Scientist: How does a small helical binder grip a surface that mixes greasy strands with loops full of charges and backbone groups? That is the problem posed by our target, a Thoeris anti-defense 2-like domain-containing protein.

The target sequence: MRFEDALAALKMGDAVARSGWNGTGMFIVLMPALYLPPFNTQDTARKVNDRTAKWIGKDTPLDCQPYIAMFTAQKQWQPGWVASQADLLADDWVVVPVEA

The starting minibinder: SAREELNELFQRYPDLLVIFAQFMRLYFLNVDDDDEDDAVEVFLRFLEKYPEKAREILRKYKETGEIDPEEIIELMRDVLSQ

Colleague: Nonpolar side chains need a close fit, and buried polar groups need partners. All structures and outcomes here are computed rather than measured, so real binding is unknown.

Scientist: Would N7E+R25K, in the binder's first and second helices, help or hurt?

Colleague: Hurt badly, by prediction. Asn7 rests on target Phe71 and Lys75, while Arg25 hydrogen-bonds to the backbone of target Pro32 and touches Leu34. The mutant has no reliable placement, so neither substitution can be singled out. The start remains the incumbent, our best design so far.

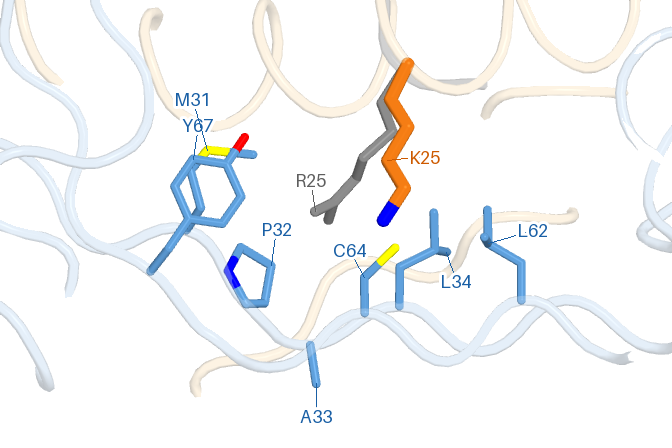
R25K is overlaid on the earlier pose near target Pro32 and Leu34, with the old side chain gray, the new orange and target residues blue. The close-ups each come from a single predicted structure, whose polar contacts are dashed; the text goes by what most predictions agree on, which may be fewer bonds.

Scientist: Which way does Q22R+Y61L, in the second and fourth helices, shift affinity?

Colleague: Steeply downward, as modelled, with no dependable pose. Gln22 only grazes the target, but Tyr61 lies against target Gly13 and Pro32 and hydrogen-bonds to the Leu30 backbone. Leucine lacks that hydroxyl, which may contribute.

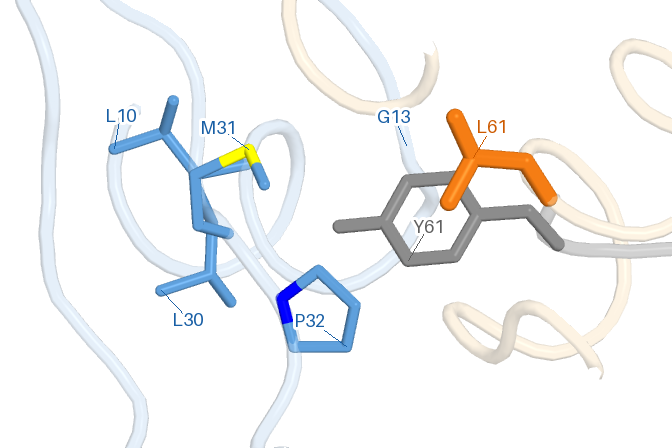
Y61L is overlaid on the earlier pose near target Gly13, Leu30 and Pro32.

Scientist: Can L26I+I73H, in the second and fifth helices, out-bind the incumbent?

Colleague: No, it is predicted to fall far short. Leu26 meets target Leu34 and Leu36, and Ile73 meets target Arg46. Altered branching or added polarity could spoil that fit, but the mutant's position is too uncertain to tell.

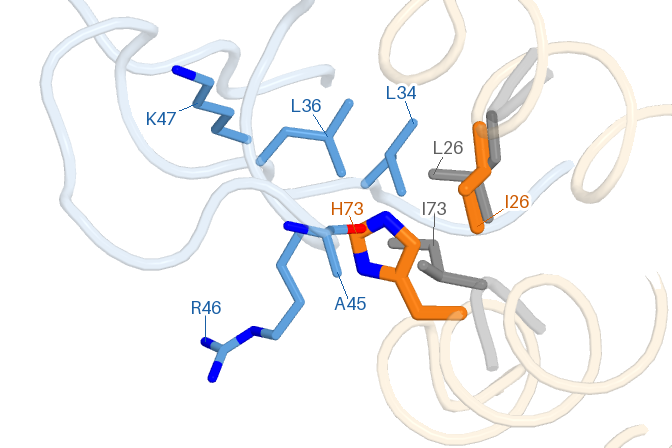
L26I+I73H is shown with target Leu34, Leu36 and Arg46.

Scientist: What does Q11L+L17M, in the first two helices, do to binding strength?

Colleague: Predicted strength decreases. Gln11's hydrogen bond to the target Gly25 backbone disappears, since leucine's side chain cannot form one. Met17 keeps Leu17's contacts with target Phe27, Phe71 and Trp77 but misses Val29. Either loss could matter.

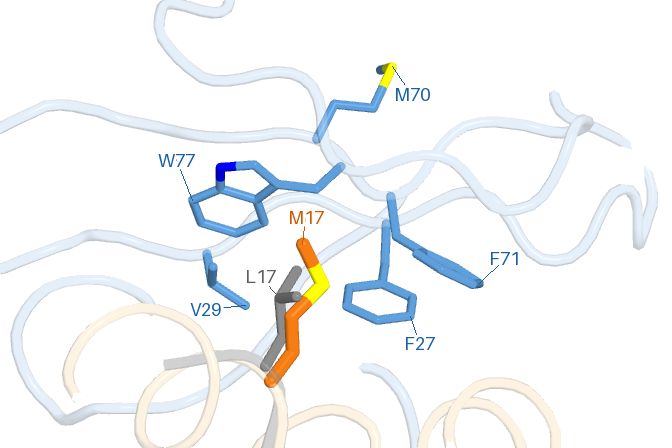
L17M is shown among target Phe27, Val29, Phe71 and Trp77.

Scientist: Would N30Y, at the end of the second helix, help or hurt?

Colleague: It should help, the prediction says. Asn30 hydrogen-bonds to the backbone of target Ala45 and Lys47, whereas tyrosine spreads against Arg46, Lys47 and Val48. Long basic side chains have nonpolar stems that can support a ring, which may explain the gain, though neighboring contacts also rearrange. This becomes the incumbent.

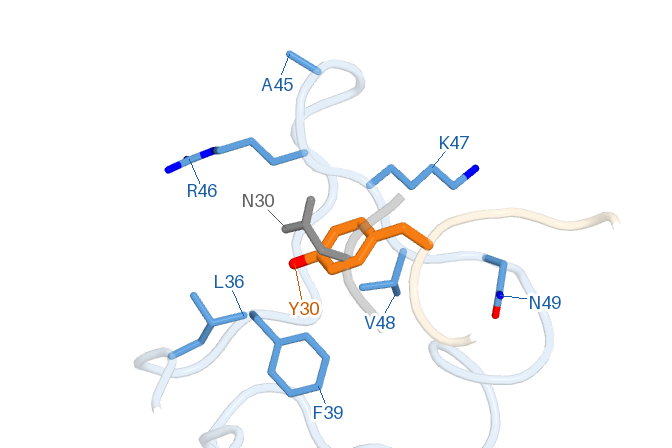
N30Y is shown beside target Arg46, Lys47 and Val48.

Scientist: Where does affinity go with P14Y+G65E, at the second helix's start and in a later loop?

Colleague: Far down, in the prediction, and no credible pose emerges. Pro14 nestles among target Ala15, Phe27, Val96 and Val98, where tyrosine may be too large. Gly65 only brushes target Pro32, though replacing it could strain the binder's loop.

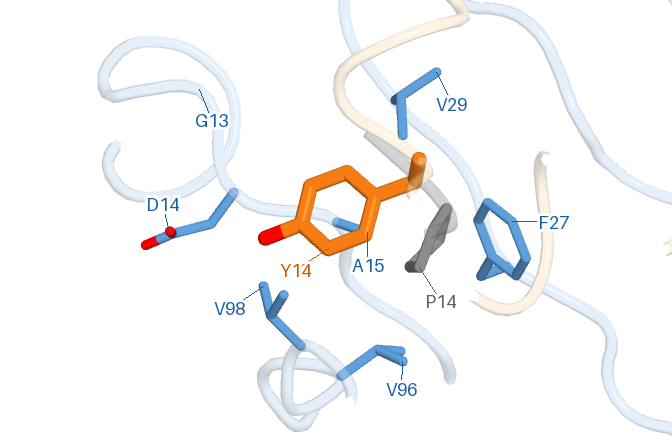
P14Y is shown among target Ala15, Phe27, Val96 and Val98.

Scientist: Can R12K+I67V, in the first helix and a loop, beat the incumbent?

Colleague: No, the prediction is roughly a tie. Lys12 keeps Arg12's packing and backbone hydrogen bond with target Glu99, and Val67 still reaches target Pro32. These conservative substitutions preserve the contacts, and the incumbent stays.

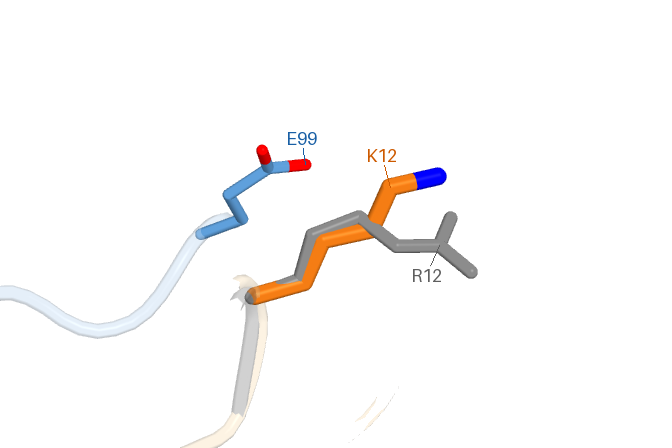
R12K is shown beside target Glu99.

Scientist: How does D15I+Q22S, both in the second helix, affect binding?

Colleague: Computed binding weakens. Ile15 contacts target Gly13 and Asp14, where Asp15 hardly engages. But Gln22, which in this incumbent meets target Met31 and Leu34 and hydrogen-bonds to the Pro32 backbone, gives way to a serine that merely skims Met31. Binder Arg12 and Pro14 also lose contacts, so the cause may be shared.

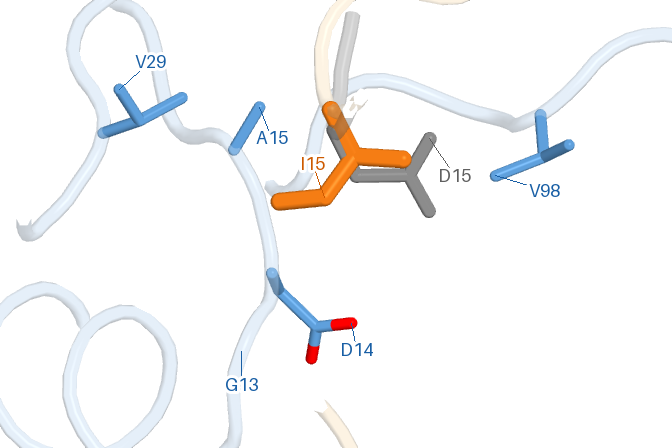
D15I is shown near target Gly13, Asp14 and Ala15.

Scientist: Does K62D, in the fourth helix, help or hurt?

Colleague: It is predicted to hurt greatly, leaving no trustworthy pose. Lys62 touches target Gly13 and, in the starting design, forms a salt bridge with Asp14. Placing another acid beside that one plausibly causes repulsion.

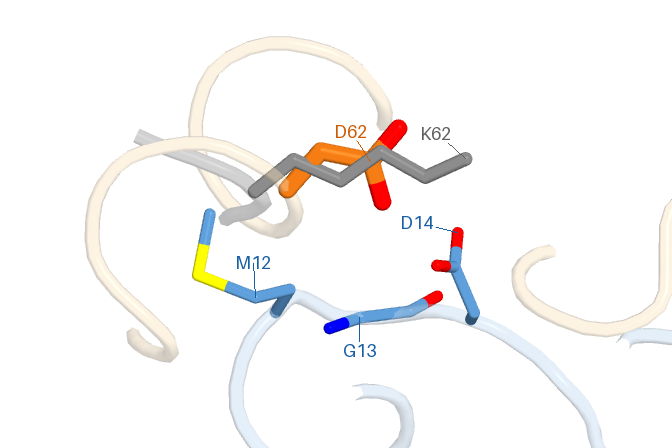
K62D is overlaid on the earlier pose near target Gly13 and Asp14.

Scientist: Which direction does Y30H+E70R, in the second and fifth helices, push affinity?

Colleague: Neither; predicted affinity is about unchanged. His30 covers less of the target loop than tyrosine but touches Arg46 and hydrogen-bonds to the Lys47 backbone. Arg70 trades Glu70's contact with target Leu36 for a salt bridge with Asp43, while approaching the like-charged Arg46. Gains and losses may cancel, and Tyr30 stays.

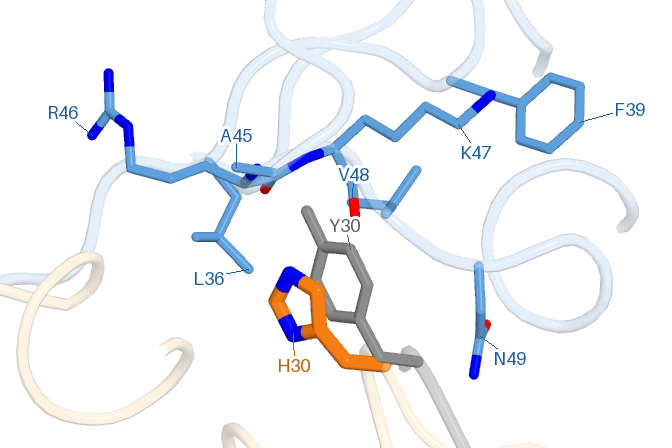
Y30H is shown beside target Arg46, Lys47 and Val48.

Scientist: Can V18K+L26V, both in the second helix, outdo the incumbent?

Colleague: No, it trails far behind in the prediction and finds no convincing placement. Val18 sits against target Val29, Met31 and Pro32, a poor home for a charge. Shortening Leu26 might also loosen its hold on target Leu34.

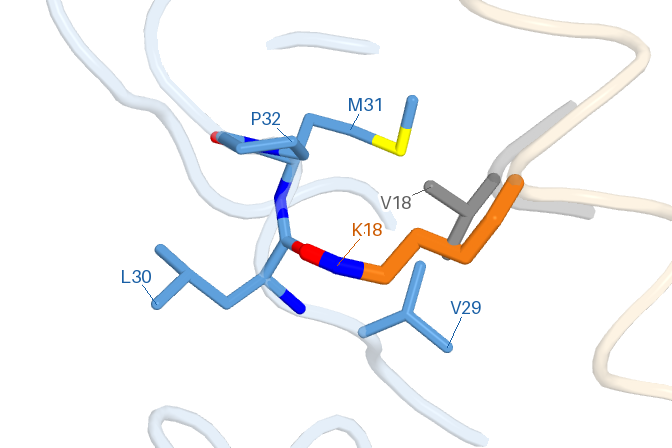
V18K is shown near target Val29, Met31 and Pro32.

Scientist: What is the impact of Y13I+I73V, in the first loop and fifth helix?

Colleague: Predicted binding strength drops sharply. Tyr13 rests on target Glu99, and Ile73 here just grazes Leu36; neither replacement keeps a lasting contact. The lost ring is the likelier cause, though this pair cannot establish that.

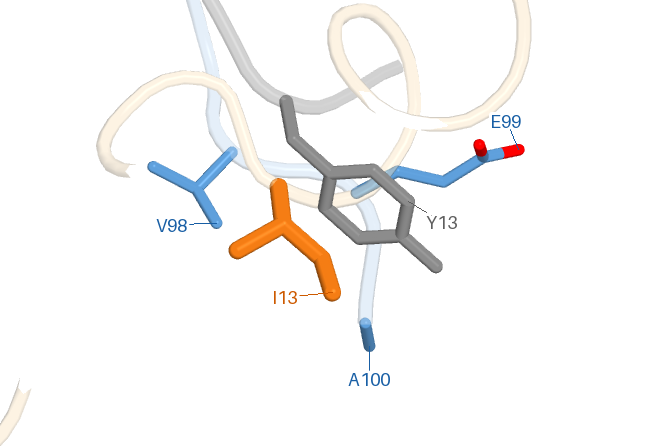
Y13I is shown beside target Val98, Glu99 and Ala100.

Scientist: Would P14L alone help or hurt?

Colleague: Hurt severely, as computed, with no reliable pose. Like tyrosine, leucine is larger than proline and lacks its backbone constraint. I infer that the hollow around target Phe27, Val96 and Val98 suits a compact residue, or that proline sets the start of the binder's helix.

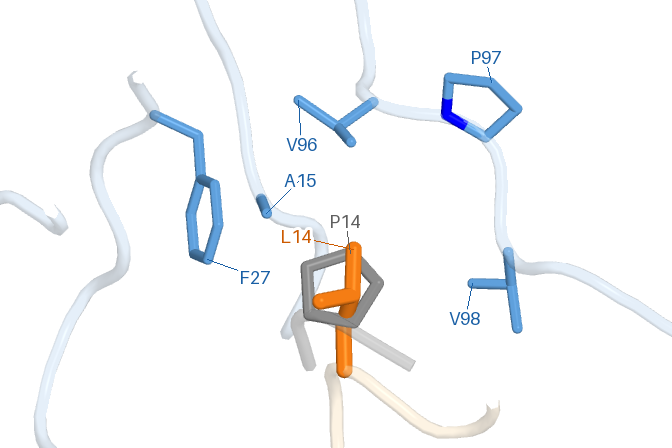
P14L is shown among target Ala15, Phe27, Val96 and Val98.

Scientist: How does affinity shift with E74S+R77F, both in the fifth helix?

Colleague: Upward, by prediction. Glu74 has no persistent partner, whereas Ser74 hydrogen-bonds to target Arg46. Phe77 gives up Arg77's packing and backbone hydrogen bond at target Ala45 to lie against Arg46. Replacing a positive charge with a ring may suit that arginine, but the credit belongs to the pair. Both enter the incumbent.

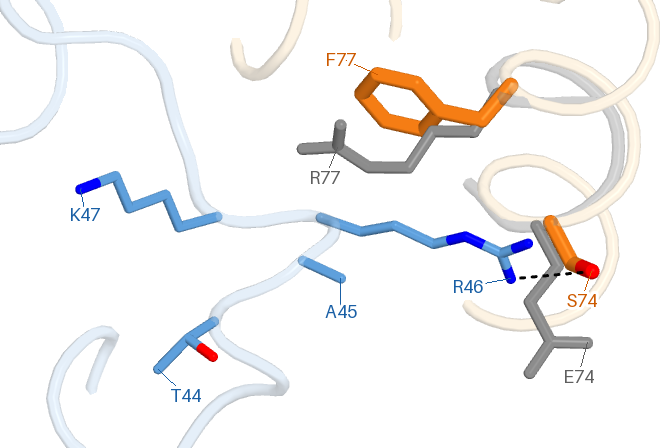
E74S+R77F is shown near target Ala45 and Arg46.

Scientist: Can I73V alone out-bind this incumbent?

Colleague: No, they are predicted to be about level. Both side chains touch target Arg46, so isoleucine's extra carbon seems dispensable. That points to Y13I in the earlier pair, although the surrounding helix has since changed. Ile73 stays.

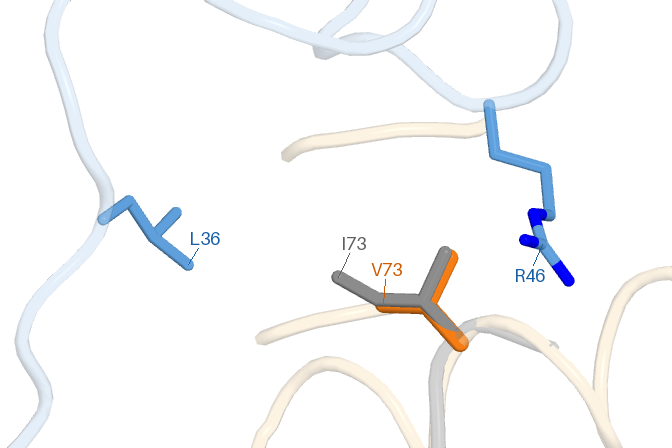
I73V is shown with target Leu36 and Arg46.

Scientist: What happens to binding with F20M+M24G, in the middle of the second helix?

Colleague: Modelled strength falls a long way. Met20 touches target Trp77 as Phe20 does, and position 24 has no stable target contact either way. Binder Leu17 loses target Phe71, but the contacts hardly explain so large a drop. Glycine may destabilize the helix.

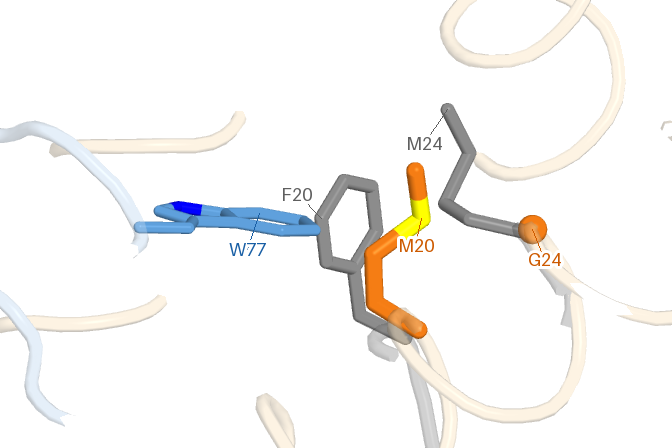
F20M+M24G is shown near target Trp77.

Scientist: Would A21L+Q22Y, in the same helix, help or hurt?

Colleague: Help, according to the prediction. Leu21 keeps alanine's contact with target Met31. Gln22 by now meets only Met31, while Tyr22 also covers Pro32 and Leu34 and hydrogen-bonds to the Ala33 backbone. A ring with a polar tip plausibly suits this stretch, though Leu21 may contribute. Binder Asn7 and Gln11 gain hydrogen bonds too. The pair joins the incumbent.

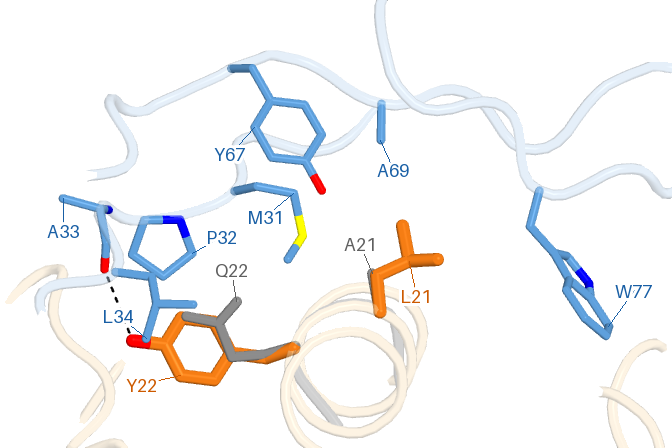
A21L+Q22Y is shown with target Met31, Pro32, Ala33 and Leu34.

Scientist: Which way does F10Y+R12P, in the first helix, move affinity?

Colleague: Sharply downward, as predicted. Tyr10 keeps Phe10's contact with target Phe71 but exchanges Trp77 for Phe27. Pro12 retains the backbone hydrogen bond to target Glu99 but lacks Arg12's salt bridge. Binder Asn7 and Gln11 lose their hydrogen bonds, suggesting that the helix is disturbed.

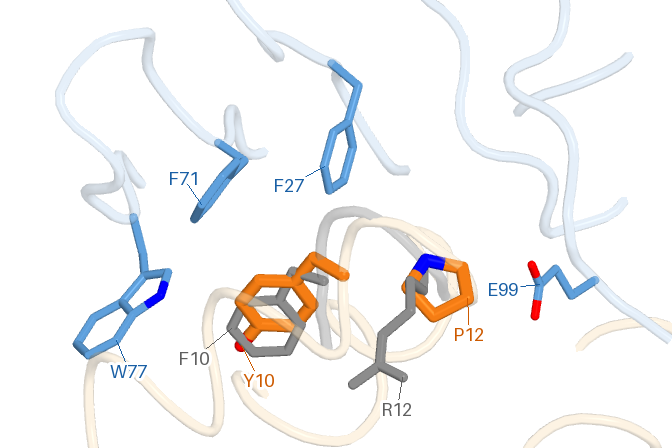
F10Y+R12P is shown with target Phe27, Phe71, Trp77 and Glu99.

Scientist: Can L29S+Y30I, at the second helix's end, surpass the incumbent?

Colleague: No, the prediction has them about even. Ser29 loses Leu29's contacts with target Thr52 and Leu62 but keeps the backbone hydrogen bonds to Asn49. Ile30 retains target Leu36 while giving up tyrosine's Lys47, Val48 and Gln42. The tie despite those losses is unexplained, though the backbone may do much of the work. The incumbent stays.

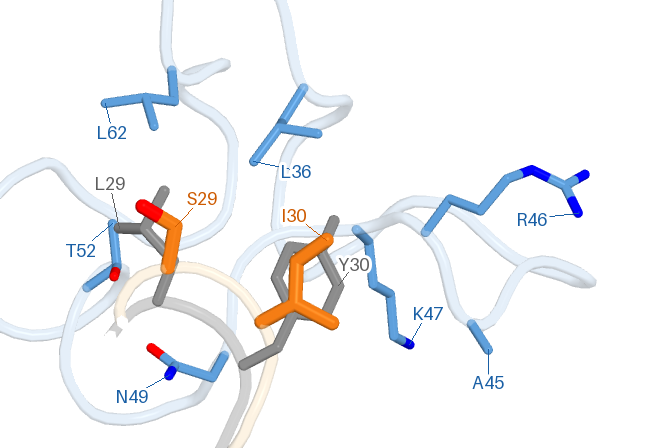
L29S+Y30I is shown with target Leu36, Asn49, Thr52 and Leu62.

Scientist: Which design is best overall?

Colleague: The one carrying A21L+Q22Y+N30Y+E74S+R77F. It is predicted to bind far better than the start, with a confidently modelled interface.

Its sequence: SAREELNELFQRYPDLLVIFLYFMRLYFLYVDDDDEDDAVEVFLRFLEKYPEKAREILRKYKETGEIDPEEIISLMFDVLSQ

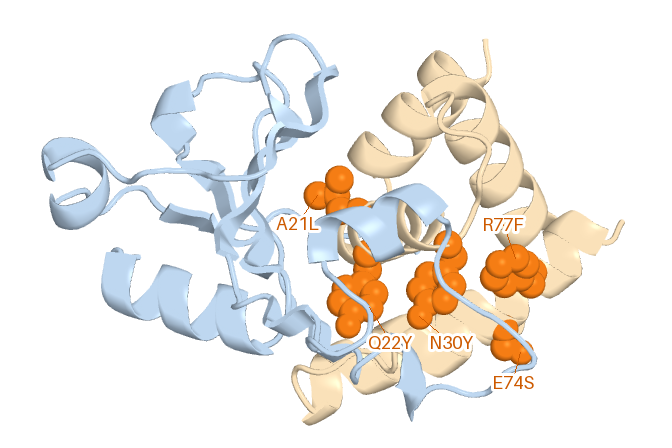
The final complex shows the target in pale blue, the binder in pale orange and the changed side chains as orange spheres.

Scientist: So what does this target want from a binder?

Colleague: The predictions favor nonpolar residues along its strands: binder Phe10, Leu17, Val18, Phe20 and Leu21 against target Phe27, Val29, Met31, Phe71 and Trp77, with Leu26 on target Leu34 and Leu36. At the edges they favor binder Pro14, Tyr13 and a basic residue at 12 beside the target's tail, tyrosines at 22 and 61 that both pack and bond to backbone, and Lys62 near target Asp14. Around target Arg46, they favor binder Tyr30 over asparagine, and Ser74 together with Phe77. The binder backbone around 29 holds target Asn49, while side chains at 29, 30, 67 and 73 show some latitude.

The clearest things to avoid are a bulkier replacement for binder Pro14 and an acid at 62. On evidence from paired substitutions only, the predictions also discourage a charge at 18, losing the rings at 13 or 61, glycine at 24 and proline at 12.